# Interface swaps in a nanobody designed against Cas2

The target was the CRISPR-associated endoribonuclease Cas2 from Bacillaceae.

Target sequence: MRSEMLQRKYYLICYDIENTKKRNKLAKWLLNYGIRVQKSVFEAYLSERDLEEMMQGAKPFIENGDSLRVYELTSEAYRNKRVIGEQLDYLPWENVII

Starting nanobody, numbered sequentially rather than by an antibody scheme: QVQLVESGGGSVQAGGSLRLSCAASGNIDKVRTMGWFRQGPGKEREGVASIWLTFNKTYYTDSVKGRFTISQDNAKNTIYLQMNSLKPEDTAMYFCAGVERFEEDWSNPDNYDYWGRGTQVTVSS

Co-folded model of the target and the binder:
Amino acid sequence: MRSEMLQRKYYLICYDIENTKKRNKLAKWLLNYGIRVQKSVFEAYLSERDLEEMMQGAKPFIENGDSLRVYELTSEAYRNKRVIGEQLDYLPWENVII
Amino acid sequence: QVQLVESGGGSVQAGGSLRLSCAASGNIDKVRTMGWFRQGPGKEREGVASIWLTFNKTYYTDSVKGRFTISQDNAKNTIYLQMNSLKPEDTAMYFCAGVERFEEDWSNPDNYDYWGRGTQVTVSS
């Protein structure tokens, strides 16, 4: 049974990484923590401990001029998001990037 | 470190229904994706349905859309496959699978690390 100290929160994770190999490695790392909703945007539902682990593992992929941003979302904010277009950004990313 | 046990297989007439269960045990805290695969005689194992557990997002192969439903019960560490309007073509050994990431290429069996032994589903005409 999980304790309240392991309470999870929603996060929006956005990155801008110039080097393609490092960008792809960061994306693979992030799949351990969340789902890709845009080319360089993930959504995650994490405890504080898992968030810290995710951020530490992301550091090797960030070089000068690169960035990774994490925004905490309330449950209400996450539930009330609006989407225009199809949610194809979940499925075909690996098949199409040129 | 993760054990998956399927149940609920059996024989039914075409048009019938079955519900498969897959109970997960062991070090399951980091399992992110679970799914159902099936294998008919002389065929390769194919993806049927998958679920991203935390986000409750589901995926289905085209041949089962509208007929099969994957679901989860987190309190029981179990996923289900409700199979309705069964056809003889659905006859196969059904396997539960799991992996410790949110897998984007959900239907590829090579992407899953944990497997059950399977449960047989036979649909007669």

All structures and binding effects were computed and would need experimental confirmation.

## 1. Arg32Lys + Phe102Ile + Glu104His

In the starting design, the first baseline, binder Arg32 (CDR1) hydrogen-bonded to the backbone of target Asn32. In CDR3, Phe102 lay against target Tyr33, Gly34 and Ile35, and Glu104 formed a salt bridge with target Arg36. The swaps made the predicted hold on the target far looser. No reliable complex emerged, and the loss could not be assigned to one swap.

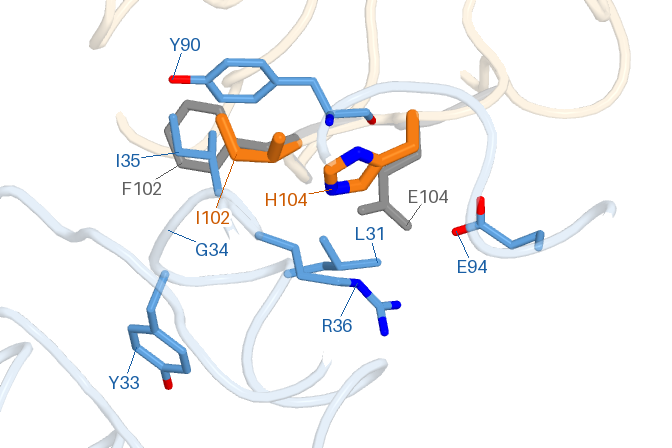
Glu104His and Phe102Ile overlaid on the baseline pose near target Ile35 and Arg36, with old side chains gray, new ones orange and target residues blue. Throughout, dashed lines are the polar contacts of just the one model drawn; the description keeps to bonds found in a majority of the models.

## 2. Phe102His

Besides its packing contacts, binder Phe102 shared a backbone hydrogen bond with target Leu31. In predicted binding, the advantage went to the baseline by a wide margin. The variant could not be placed with confidence; histidine's smaller, more polar ring probably covered this patch less well.

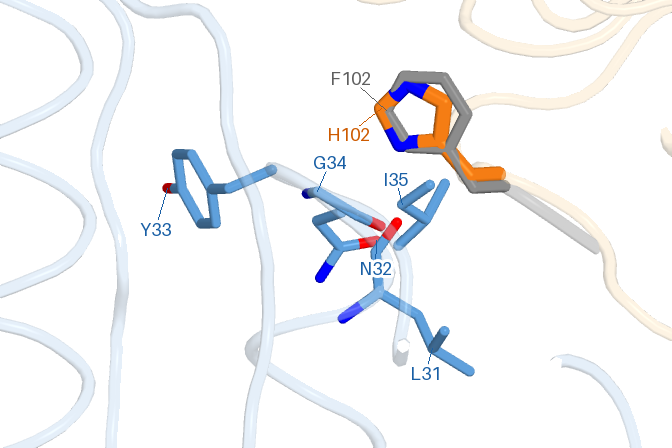
Phe102His beside target Leu31 through Ile35.

## 3. Phe102Gly

This swap removed the binder ring that rested on target Tyr33, Gly34 and Ile35. The variant was modelled as a severely compromised binder. It had no well-defined pose, suggesting that the backbone alone could not anchor the loop, although glycine's flexibility may also have mattered.

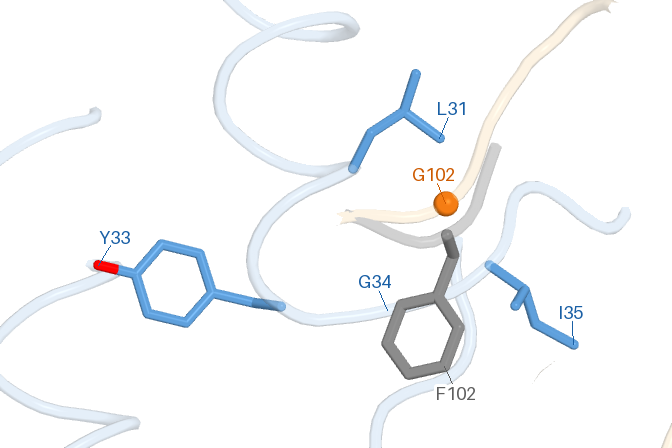
Phe102Gly overlaid on the baseline pose near target Tyr33, Gly34 and Ile35.

## 4. Phe102Tyr

A hydroxyl was added to the same binder ring, next to target Tyr33 through Ile35. Following the swap, the complex was predicted to be more stable, and the variant became the baseline. The binder shifted, but Tyr102 kept the same packing partners and backbone bond, so the contacts did not explain the gain.

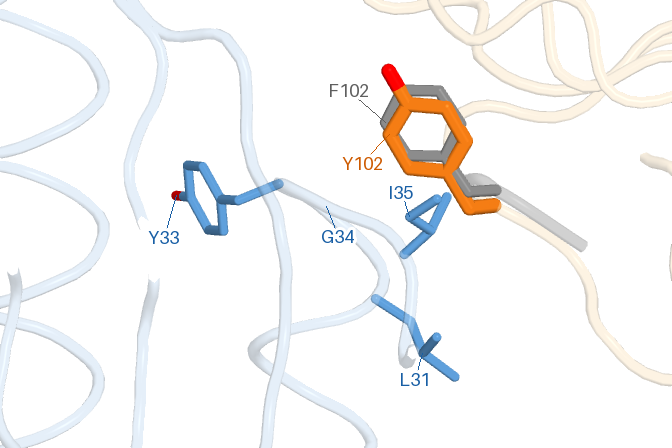
Phe102Tyr with target Leu31, Tyr33, Gly34 and Ile35.

## 5. Phe55Lys

Binder Phe55, in CDR2, nestled against target Ile35, Ala44 and Tyr78. The variant was predicted to be a far worse binder than the baseline. No dependable pose was found, plausibly because a flexible, charged side chain suited this hydrophobic patch poorly.

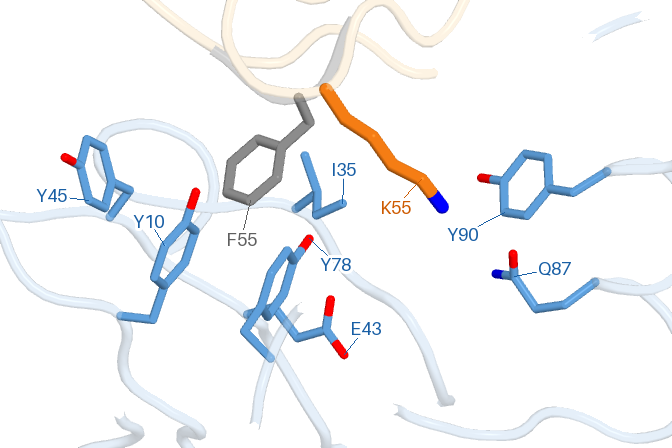
Phe55Lys overlaid on the baseline pose near target Ile35, Tyr45 and Tyr78.

## 6. Phe55Gln

Neutral glutamine replaced the binder ring touching target Ile35, Ala44 and Tyr78. The computed effect was a much looser hold. Placement was again uncertain, which suggested that losing the nonpolar ring was costly even without an added charge.

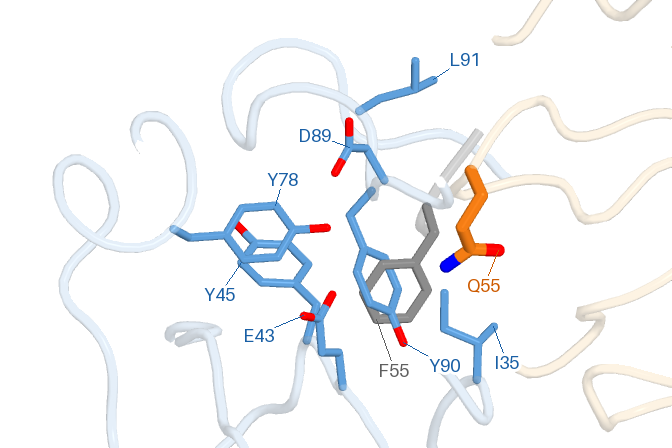
Phe55Gln near target Ile35, Glu43, Tyr45 and Tyr78.

## 7. Arg32Ser + Phe55Gly + Tyr102His

In this baseline, binder Arg32 only grazed target Asn32, while binder Phe55 and Tyr102 both met target Ile35. Predicted binding strongly favored the baseline over the variant, whose contacts could not be established. Losing both rings was the likely cause, although no swap was isolated here.

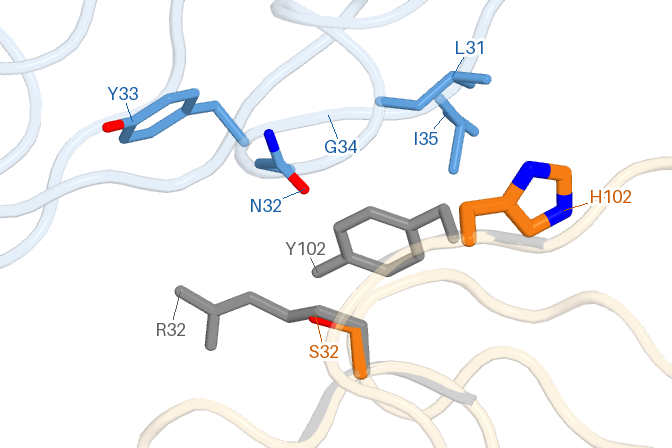
Tyr102His and Arg32Ser overlaid on the baseline pose beside target Leu31 through Ile35.

## 8. Trp52Val

Binder Trp52, in CDR2, pressed against target Ile35. The variant behaved in the prediction as a heavily compromised binder. Val52 scarcely reached that isoleucine, and the pose moved, breaking a salt bridge between binder Lys30 and target Glu53. Binder Phe55 and Tyr102 gained contacts with target Tyr10 and Asn32, respectively, but these apparently could not replace the broad indole surface.

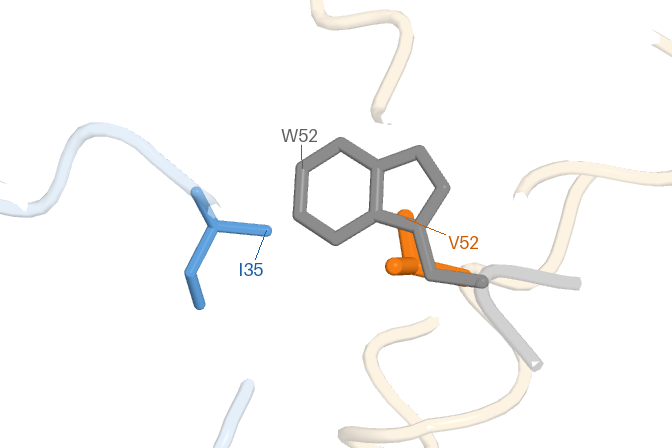
Trp52Val beside target Ile35.

## 9. Lys30Tyr + Arg32Trp + Tyr102Phe

Binder Lys30 (CDR1) paired with target Glu53, binder Arg32 brushed target Asn32, and binder Tyr102 covered target Tyr33 through Ile35. After the swaps, the modelled complex was far less stable and had no reliable geometry. Removing the salt bridge and reversing the earlier tyrosine gain may both have contributed.

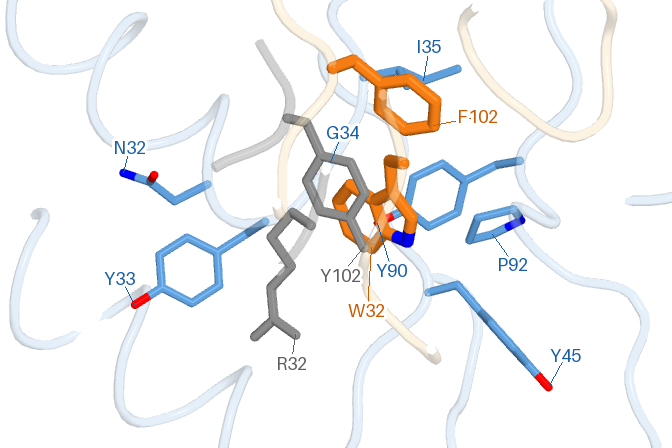
Tyr102Phe and Arg32Trp near target Asn32 through Ile35.

## 10. Glu104Lys

Binder Glu104 touched target Leu31 and formed a salt bridge with target Arg36. The variant was computed to be a much worse binder than the baseline. No trustworthy pose resulted, probably because the charge reversal turned attraction to the arginine into repulsion.

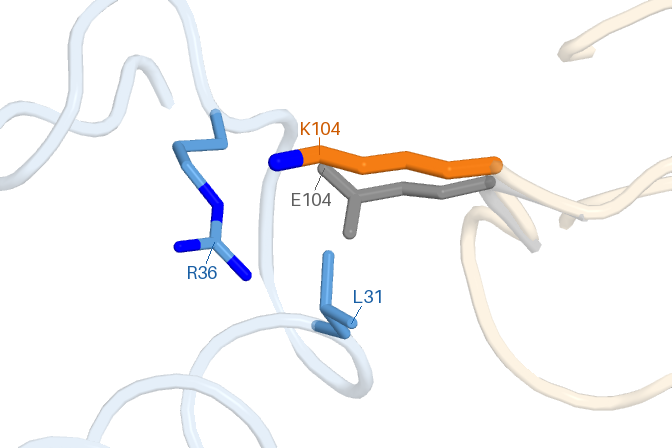
Glu104Lys overlaid on the baseline pose near target Leu31 and Arg36.

## 11. Glu100Asn

Binder Glu100, in CDR3, made only marginal contact with target Asn32. The predicted hold was neither appreciably tighter nor looser, and the baseline was kept. Despite a shift in pose, Asn100 remained equally peripheral, suggesting that the charge mattered little.

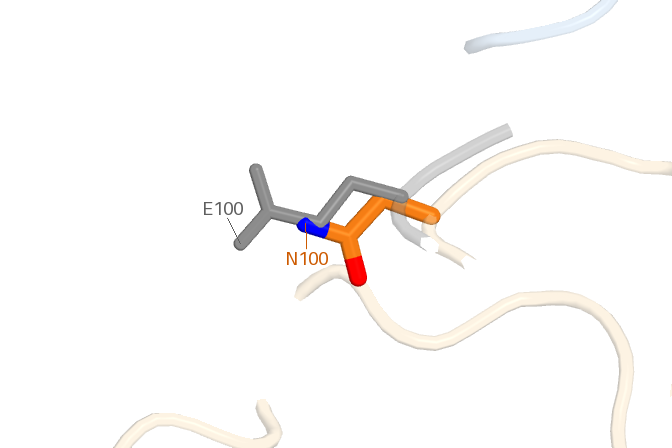
Glu100Asn, with no target residue close enough to be drawn.

## 12. Thr54Asp + Arg101Tyr + Tyr102Phe

Binder Thr54 (CDR2) leaned on target Tyr45. In CDR3, Arg101 skimmed target Leu31 and Asn32, and Tyr102 covered target Tyr33 through Ile35. The baseline held a large predicted advantage over the variant, which could not be positioned reliably. A charge beside the target's Tyr45 ring may have compounded the reversion to phenylalanine, but the effects were not separable.

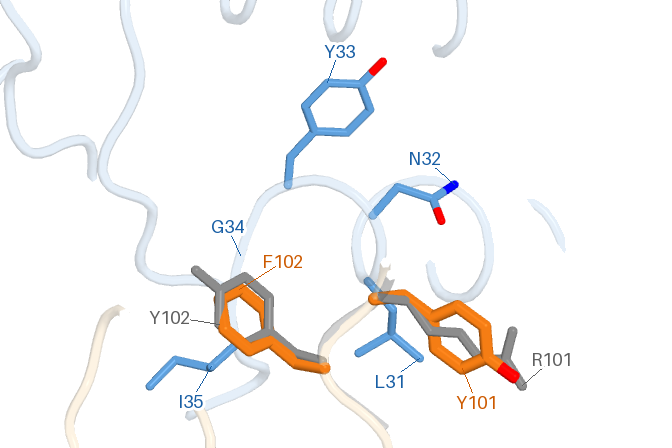
Tyr102Phe and Arg101Tyr overlaid on the baseline pose beside target Leu31 through Ile35.

## 13. Lys57Ile

Binder Lys57, in CDR2, had no persistent contact with the target. The variant was modelled as an improved binder and became the baseline. In an adjusted pose, Ile57 met target Leu88, so the gain probably came from giving an unengaged position a hydrophobic contact.

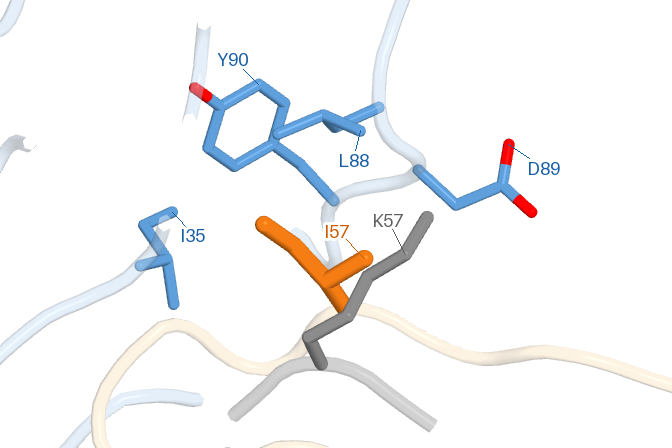
Lys57Ile near target Leu88, Asp89 and Tyr90.

## 14. Thr54Ile + Thr58Tyr + Glu100Asn

Binder Thr54 rested on target Tyr45, while binder Thr58 (CDR2) and Glu100 lightly touched target Asp89 and Asn32, respectively. Following the swaps, the predicted complex was more stable, and all three entered the baseline.

Binder Tyr58 lay along target Asp89, Tyr90 and Leu91 and formed a backbone hydrogen bond with that aspartate. As the pose shifted, binder Asn56 gained a backbone bond with target Leu91, while binder Arg32 lost a bond to the target Asn32 backbone that had reappeared in the preceding baseline. Binder Ile54 and Asn100 kept their predecessors' contacts. Closer pairing of CDR2 with the target loop was a plausible explanation, but no single swap could be credited.

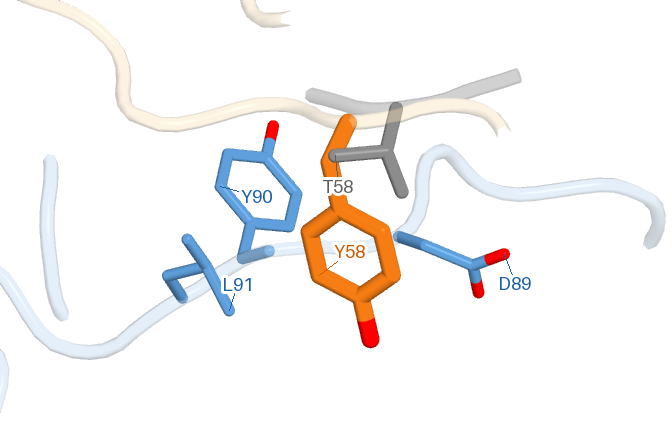
Thr58Tyr beside target Asp89, Tyr90 and Leu91.

## 15. Tyr102His

Binder Tyr102 still covered target Tyr33 through Ile35 and shared a backbone bond with target Leu31. The variant was predicted to be a worse binder than the baseline. His102 kept those contacts and added hydrogen bonds to the target backbone at Leu31 and Gly34, and binder Arg101 settled against target Leu31. However, the shifted pose cost binder Asn56 its bond and packing with target Leu91, and binder Ile57 its packing with target Leu88. These CDR2 losses may have outweighed the local gains.

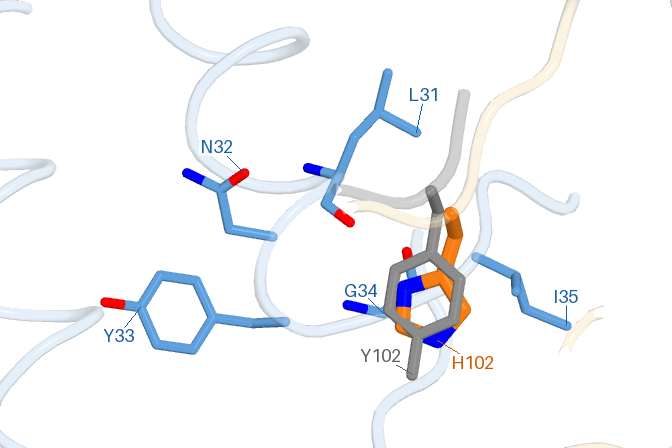
Tyr102His beside target Leu31 through Ile35.

## 16. Tyr102Gln

A flexible amide replaced the binder ring lying on target Tyr33, Gly34 and Ile35. The expected hold on the target became far looser. No clear binding mode remained, consistent with this patch preferring a broad aromatic face.

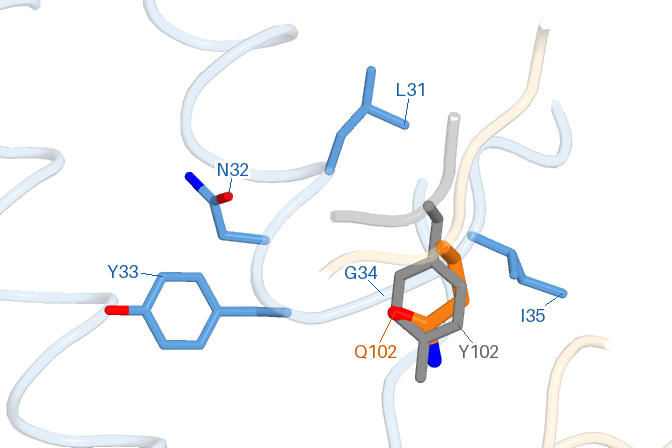
Tyr102Gln near target Leu31 through Ile35.

## 17. Arg32Trp

Binder Arg32 sat near the similarly charged target Arg8. In computed binding, the advantage went to the baseline over the variant. Trp32 removed the like-charge pairing and hydrogen-bonded to the backbone of target Asn32, so the contacts did not account for the decline.

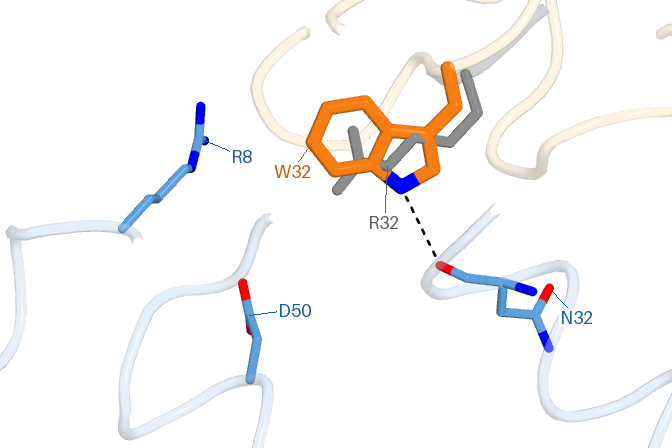
Arg32Trp near target Arg8, Asn32 and Asp50.

## Final design and target preferences

Variant 14 was the best overall, carrying Thr54Ile + Lys57Ile + Thr58Tyr + Glu100Asn + Phe102Tyr. It was predicted to bind far better than the starting design, with a confidently modelled interface.

Final sequence: QVQLVESGGGSVQAGGSLRLSCAASGNIDKVRTMGWFRQGPGKEREGVASIWLIFNIYYYTDSVKGRFTISQDNAKNTIYLQMNSLKPEDTAMYFCAGVNRYEEDWSNPDNYDYWGRGTQVTVSS

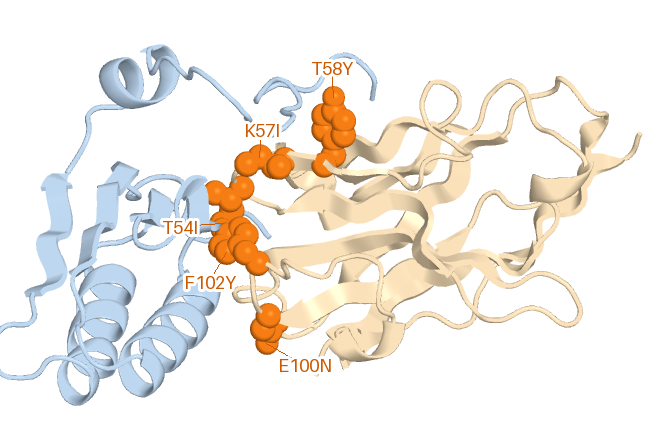
The final complex, with the target pale blue, the binder pale orange and side chains that differ from the start shown as orange spheres.

The predictions favored large aromatic binder residues around target Ile35: Trp52, Phe55 and Tyr102, the last also sharing a backbone bond with target Leu31. They favored keeping binder Glu104 opposite target Arg36. Binder Lys30 paired with target Glu53, although it was never changed alone.

Along the target loop from Leu88 to Leu91, the preferred binder offered hydrophobic Ile57, packing from Ile51 and Tyr58, and backbone bonds from Asn56 and Tyr58. Binder Tyr58 was supported only as part of a combined change, as was binder Ile54 against target Tyr45.

The predictions argued against valine at binder position 52, polar or charged residues at 55, glycine, glutamine or histidine at 102, a positive charge at 104, and tryptophan at 32. Added hydrogen bonds did not by themselves ensure better predicted binding.